User: The target is a DUF3303 domain-containing protein from Methanosarcinaceae, possibly just one domain of it: MIFMDIVSWEPEDNARVGDIFSTYEYPEGMKVIDEWMDLSGCRSFIIYETDDPEAYIASIQPFMDICWFETFPVLRSGEYMQKFQAIAEKLGERRASVPEYEEVLEEENEEIMEQIEGLEKRVQRLEHHSFIQQEDTT

The starting binder is a nanobody: QVQLAESGGGLVQPGGSLRLSCSASGGNLNNFNVGWYRQAPGKQRELVASITSGVDGITNYADSVKGRFTISRDNVEKRVYLEMNNLKPEDTAVYYCNAVGLFSSYWGQGTQVTVSS

Structure prediction before any mutation:
Amino acid sequence: MIFMDIVSWEPEDNARVGDIFSTYEYPEGMKVIDEWMDLSGCRSFIIYETDDPEAYIASIQPFMDICWFETFPVLRSGEYMQKFQAIAEKLGERRASVPEYEEVLEEENEEIMEQIEGLEKRVQRLEHHSFIQQEDTT
Amino acid sequence: QVQLAESGGGLVQPGGSLRLSCSASGGNLNNFNVGWYRQAPGKQRELVASITSGVDGITNYADSVKGRFTISRDNVEKRVYLEMNNLKPEDTAVYYCNAVGLFSSYWGQGTQVTVSS
Repeated sequence: MIFMDIVSWEPEDNARVGDIFSTYEYPEGMKVIDEWMDLSGCRSFIIYETDDPEAYIASIQPFMDICWFETFPVLRSGEYMQKFQAIAEKLGERRASVPEYEEVLEEENEEIMEQIEGLEKRVQRLEHHSFIQQEDTT
Repeated sequence: QVQLAESGGGLVQPGGSLRLSCSASGGNLNNFNVGWYRQAPGKQRELVASITSGVDGITNYADSVKGRFTISRDNVEKRVYLEMNNLKPEDTAVYYCNAVGLFSSYWGQGTQVTVSS
């Protein structure tokens, strides 16, 4: 999965950030795709691929006491549109098969309900704000 | 403390080849923009070639060395190379590695390249 990090710090910490980065090495399990600096100050943008949360934690650990991190999943626009197109084609195929239409809808409803149940259990175990807060605050 | 070390200099005949190497102690050279500079006796130091940090590694060359010199980066070994081919007497100089970080820069002590018959 591909992520973008926005890393930010205070201007008075520029020298410390530079010193930490001068010895820094990205961990195993993280493939850096692109690195950008904010010209207006004190932020960097890193696009990388990982499926390992330990690699993520290791990547930020040297900076945790002086930087803030915003991390979110991303895709290139073309890849995003391809995935959206594949979903639309799959829906079109179901409508073309009239005798199976209701049967397919029932199977998908069962799969969706199982996924919802699984997500609800995961949210409850984590006692986290992220999924529940997004649903509640919107 | 970041310290740079150049290697690979020496004496070579015209038309010959050399490969310079730059490495860092106390730092990770992968996180620096790296330039090779040269200074002949009585002349000003001039940029020969440069390569940016990051996965794309954008290169730039002085006109006098285009097509003969190649700068490259090995991120596994944490080294930057200058491959010098078809060397000419006017390439005779001390070659310096320069590393530019986010908020600091460093110079090596230099390595002598001499091209003569």

Where do they meet?

Reply: The site on the target spans a helical stretch from Asn14 to Thr23, a loop from Tyr24 to Tyr26, and a strand from Val32 to Glu35. Numbering is sequential along each chain, not an antibody scheme. All structures and binding changes here are computed, not measured.

User: The first step is Leu102Ile, in the binder's CDR3. What happens?

Reply: It is predicted to bind worse. Leu102 rests against the target's Phe21 and Met37, while the isoleucine variant has no reliable pose. Branching nearer the backbone may suit this hydrophobic patch less well.

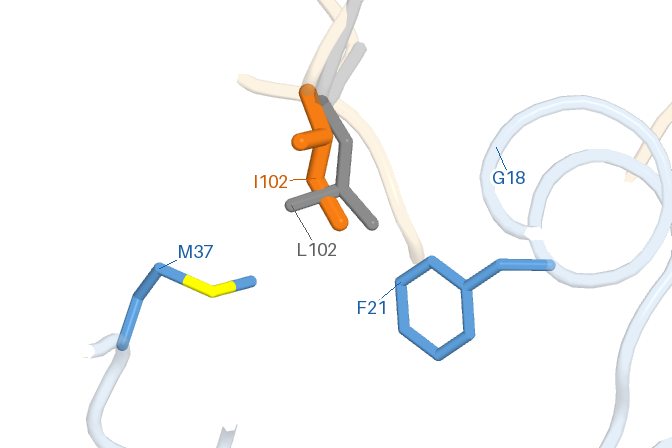
Leu102Ile near Gly18, Phe21 and Met37, with the old side chain gray, the new one orange and target residues blue. Throughout, dashed lines are the polar contacts of just the one model drawn; the text counts only contacts that most of the models share.

User: What about Phe32Tyr in CDR1?

Reply: Predicted binding is worse. Phe32 lies against the target's Ser22, and with tyrosine the placement becomes uncertain. There may be no room for the added hydroxyl.

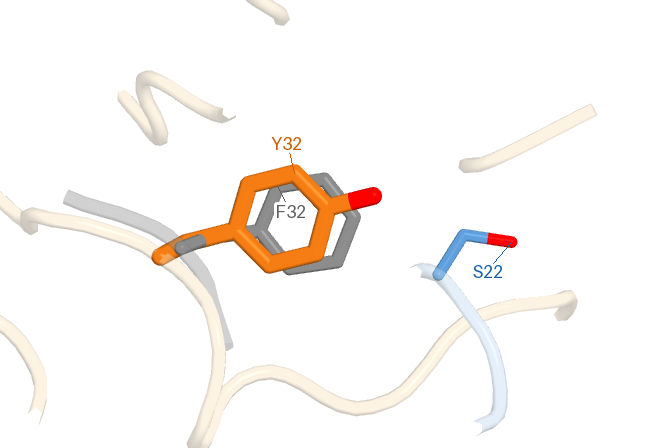
Phe32Tyr beside the target's Ser22.

User: And Asn31His in CDR1 with Asp56Trp in CDR2?

Reply: The pair is predicted to bind worse. Asn31 hydrogen-bonds to the target backbone at Phe21 and Tyr24 and leans on Phe21, whereas Asp56 has no steady partner. The variant has no trustworthy pose, and the two effects cannot be separated.

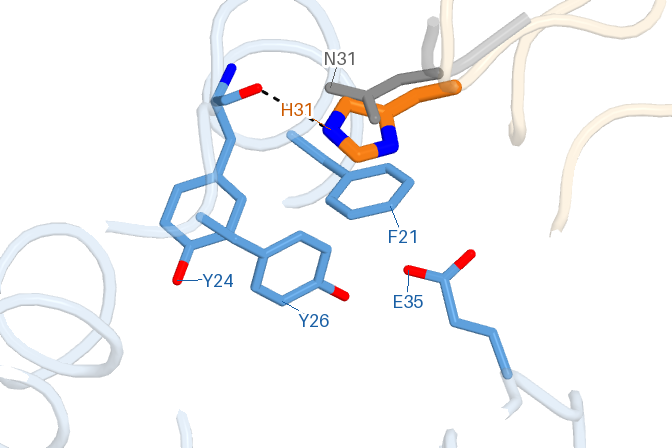
Asn31His with the target's Phe21, Tyr24, Tyr26 and Glu35.

User: What does Asp56Tyr do alone?

Reply: Predicted binding stays about the same, so the baseline, the best design so far, is unchanged. The tyrosine only grazes the target's Ile33, apparently too little to matter.

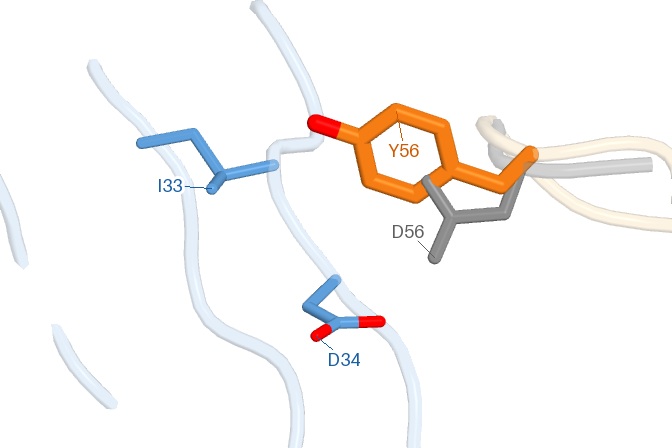
Asp56Tyr near the target's Ile33 and Asp34.

User: And Asn31Ser?

Reply: This variant is predicted to bind worse, and its pose is uncertain. Serine is probably too short to replace the asparagine's hydrogen bonds to the target backbone. Together with the histidine variant, this hints that polarity alone is not enough.

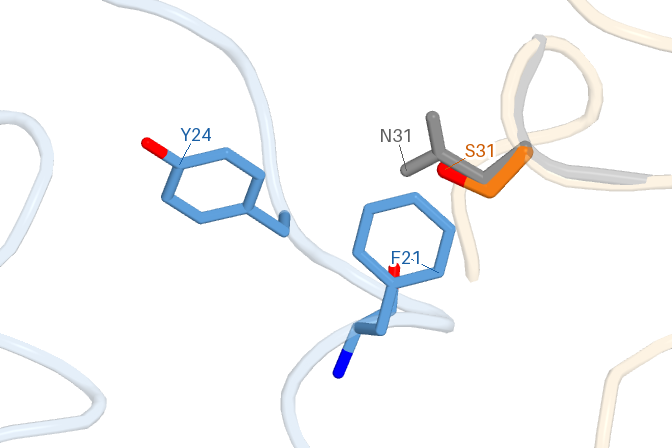
Asn31Ser laid onto the earlier design's pose, with the target's Phe21 and Tyr24.

User: How does Gly27Val in CDR1 fare?

Reply: It is predicted to bind better and becomes the baseline. Glycine only brushes the target's Ser22 and Thr23, while valine settles against Ser22. A compact side chain plausibly fills spare space at the helix's end.

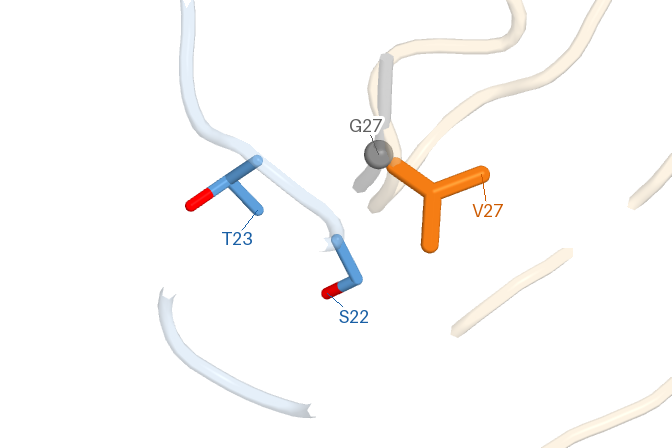
Gly27Val beside the target's Ser22 and Thr23.

User: What about Val55Leu in CDR2 with Phe103Gly in CDR3?

Reply: Together they are predicted to bind worse. Residue 55 shifts from the target's Val32 to Ile33, and glycine gives up Phe103's contacts with Asn14 and Gly18. Losing that grip on the helix could be the cost, but neither mutation is tested alone.

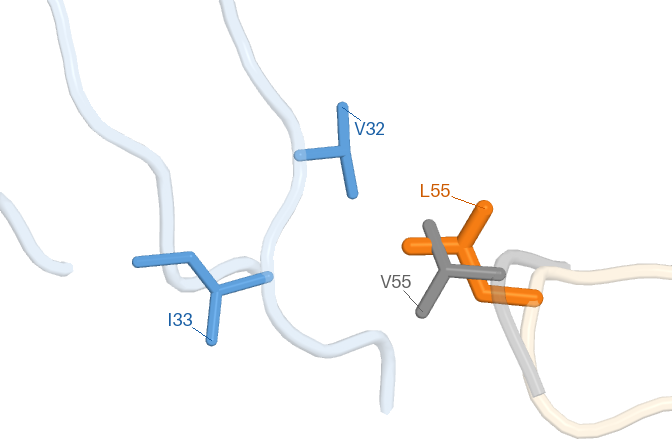
Val55Leu near the target's Val32 and Ile33.

User: And Gly26Ala in CDR1?

Reply: There is little predicted change, and the baseline keeps glycine. Either residue just skims the target's Thr23, so the methyl group seems to add nothing useful.

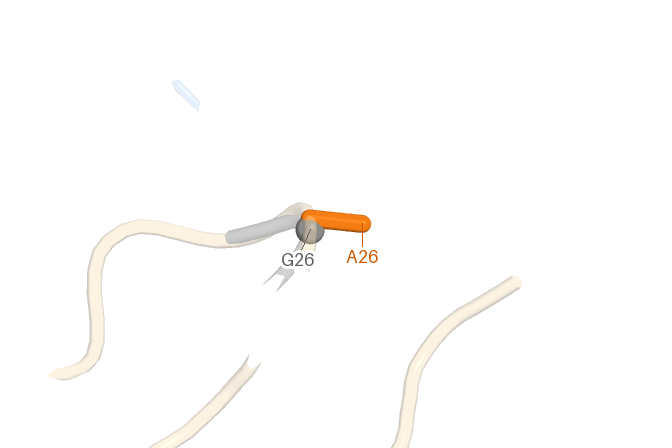
Gly26Ala, with no target residue close enough to draw.

User: What happens with Asn28Thr, also in CDR1?

Reply: It is predicted to bind far worse. Asn28 makes a backbone-to-backbone hydrogen bond with the target's Ser22, rests on Thr23 and hydrogen-bonds to the Tyr24 backbone. The threonine variant cannot be placed with confidence, perhaps because it lacks the amide that suits this exposed backbone.

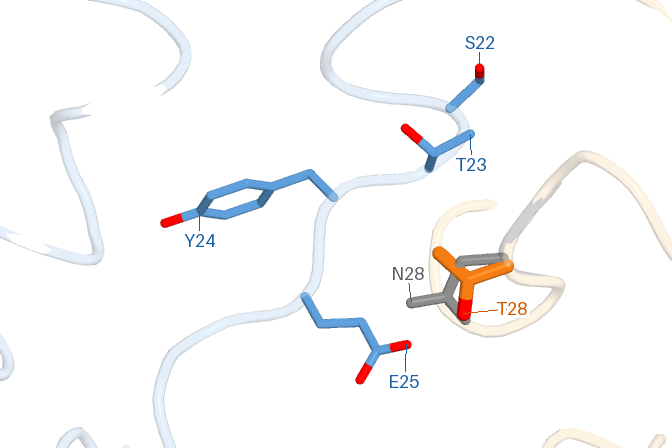
Asn28Thr with the target's Ser22, Thr23, Tyr24 and Glu25.

User: And Asn28Met with Phe103Trp?

Reply: Again the prediction is far worse binding, with no dependable pose. Methionine removes the same amide, and tryptophan adds bulk where Phe103 meets the target's Asn14 and Gly18. The previous step makes position 28 a suspect, though tryptophan may contribute.

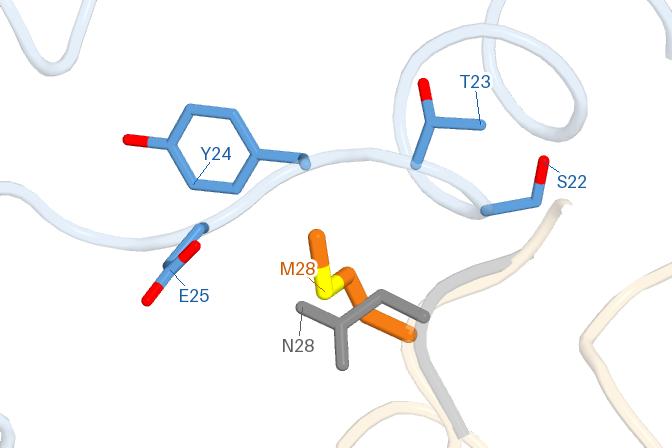
Asn28Met with the target's Ser22, Thr23, Tyr24 and Glu25.

User: What about Phe103Asn?

Reply: This one is predicted to bind better and joins Val27 in the baseline. Asparagine gives up the contact with the target's Asn14 but stays against Gly18, and it hydrogen-bonds to Asp19 and the Ala15 backbone. This part of the helix seems to favor a small polar partner over a ring.

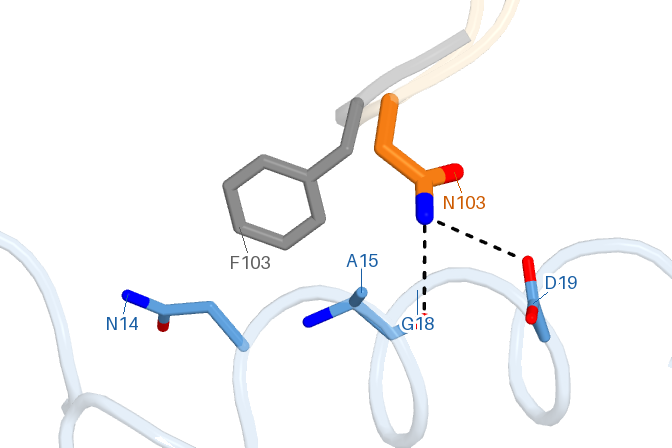
Phe103Asn with the target's Asn14, Ala15, Gly18 and Asp19.

User: How does Val27Trp do?

Reply: It is predicted to bind far worse. Valine's fit against the target's Ser22 gives way to an uncertain pose. The space there probably takes a small side chain but not a double ring.

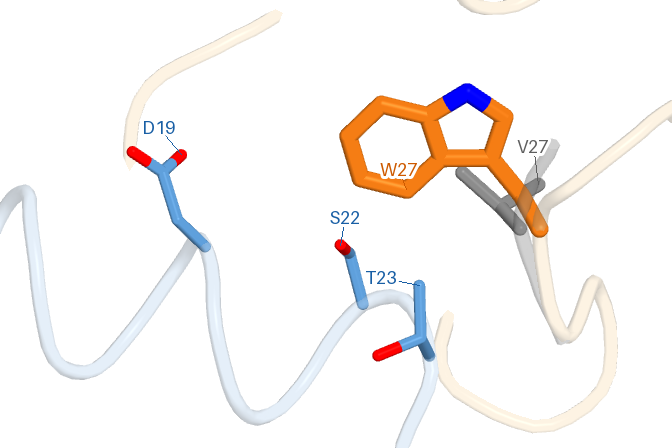
Val27Trp near the target's Asp19, Ser22 and Thr23.

User: And Phe32Ser?

Reply: Predicted binding is much worse, and no convincing pose emerges. Serine removes the ring that lies on the target's Ser22. Since tyrosine also loses ground, the position seems to need phenylalanine's particular size and nonpolar character.

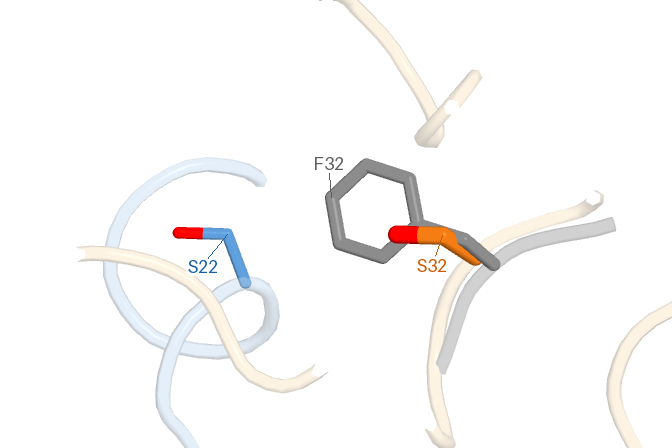
Phe32Ser beside the target's Ser22.

User: What about Ser53Phe in CDR2 with Ser104Gln in CDR3?

Reply: The pair is predicted to bind better, and both enter the baseline. Neither serine has a steady contact. Phe53 now lies against the target's Phe21 and Glu35, while Gln104 hydrogen-bonds to Asp19 and the Gly18 backbone. The binder's Asn103 loses its own bond to Asp19. Longer side chains plausibly bridge gaps that serine cannot, but the credit cannot be divided.

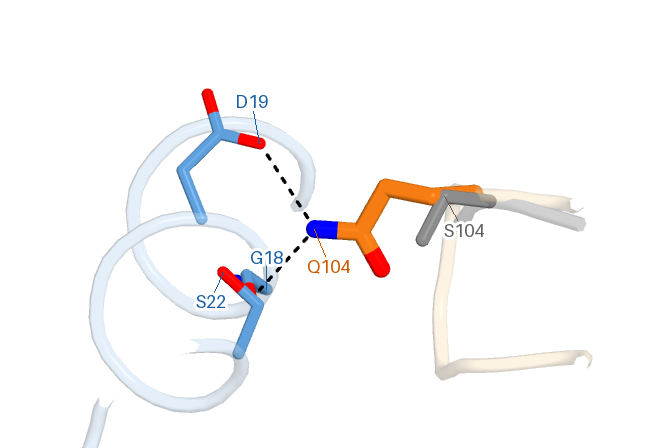
Ser104Gln with the target's Gly18, Asp19 and Ser22.

User: And Gly54Phe, next door in CDR2?

Reply: It is predicted to bind better and is carried forward. Glycine hardly reaches the target's Glu35, whereas phenylalanine rests on Tyr26, and the binder's Val55 gains contact with the target's Asp34. Pairing two aromatic side chains likely buries more nonpolar surface.

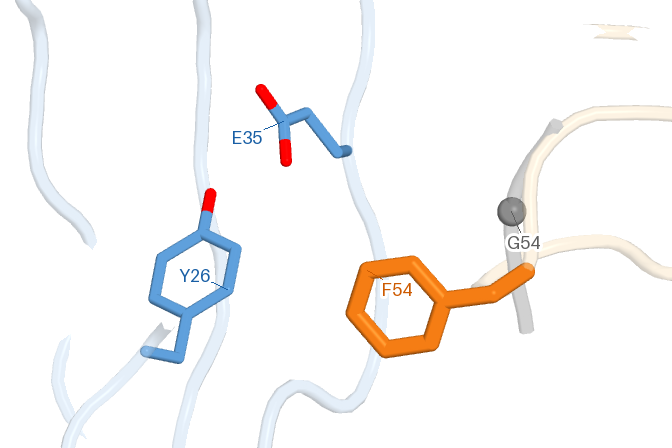
Gly54Phe near the target's Tyr26 and Glu35.

User: What about Phe32Leu with Leu102Trp?

Reply: They are predicted to bind far worse. Leu102 lies on the target's Gly18 and Phe21 in this baseline, while tryptophan touches Trp9, Val17, Gly18 and Met37. However, Leu32 loses the Ser22 contact, and the binder's Asn103 loses its hold on Ala15 and Gly18. Those losses may outweigh the new packing, though neither mutation is isolated.

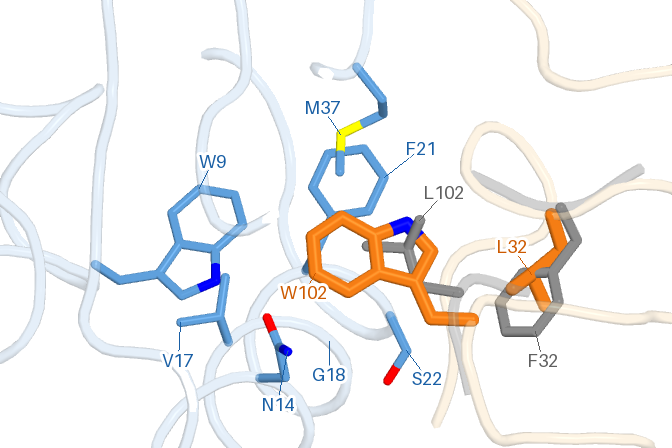
Leu102Trp and Phe32Leu with the target's Trp9, Asn14, Val17, Gly18, Phe21, Ser22 and Met37.

User: Which design comes out best?

Reply: The one carrying Gly27Val, Ser53Phe, Gly54Phe, Phe103Asn and Ser104Gln: QVQLAESGGGLVQPGGSLRLSCSASGVNLNNFNVGWYRQAPGKQRELVASITFFVDGITNYADSVKGRFTISRDNVEKRVYLEMNNLKPEDTAVYYCNAVGLNQSYWGQGTQVTVSS

It is predicted to bind far better than the starting nanobody, with moderate confidence in the modelled interface.

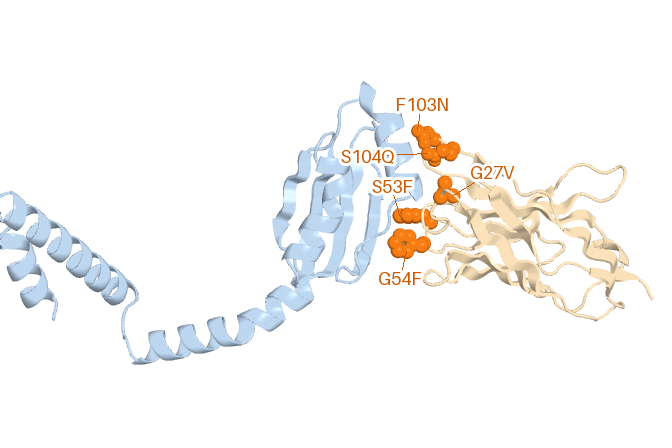
The whole final complex, with the target pale blue, the binder pale orange and side chains that differ from the start as orange spheres.

User: So what does this target want from a binder?

Reply: The predictions favor keeping Asn28 and Asn31 in CDR1, where they hydrogen-bond to the target backbone between Phe21 and Tyr24. Beside them, Phe32 and a compact Val27 cover the target's Ser22.

In CDR2 they favor aromatic rings, with Phe54 on the target's Tyr26 and Phe53 on its Phe21 and Glu35, while Val55 meets the strand. In CDR3 they favor Leu102 against the target's Phe21, followed by the amides of Asn103 and Gln104 along Ala15, Gly18 and Asp19. Phe53 and Gln104 are supported only as a pair.

The framework's Lys78 forms a salt bridge with the target's Glu25, though no step tests it. The binder's Asp56 ends up near the like-charged target Asp34, but tyrosine there makes little predicted difference earlier on, as does alanine at 26.

The predictions argue against replacing Asn28, Asn31, Phe32 or Leu102, even with close relatives, and against a side chain as bulky as tryptophan at 27.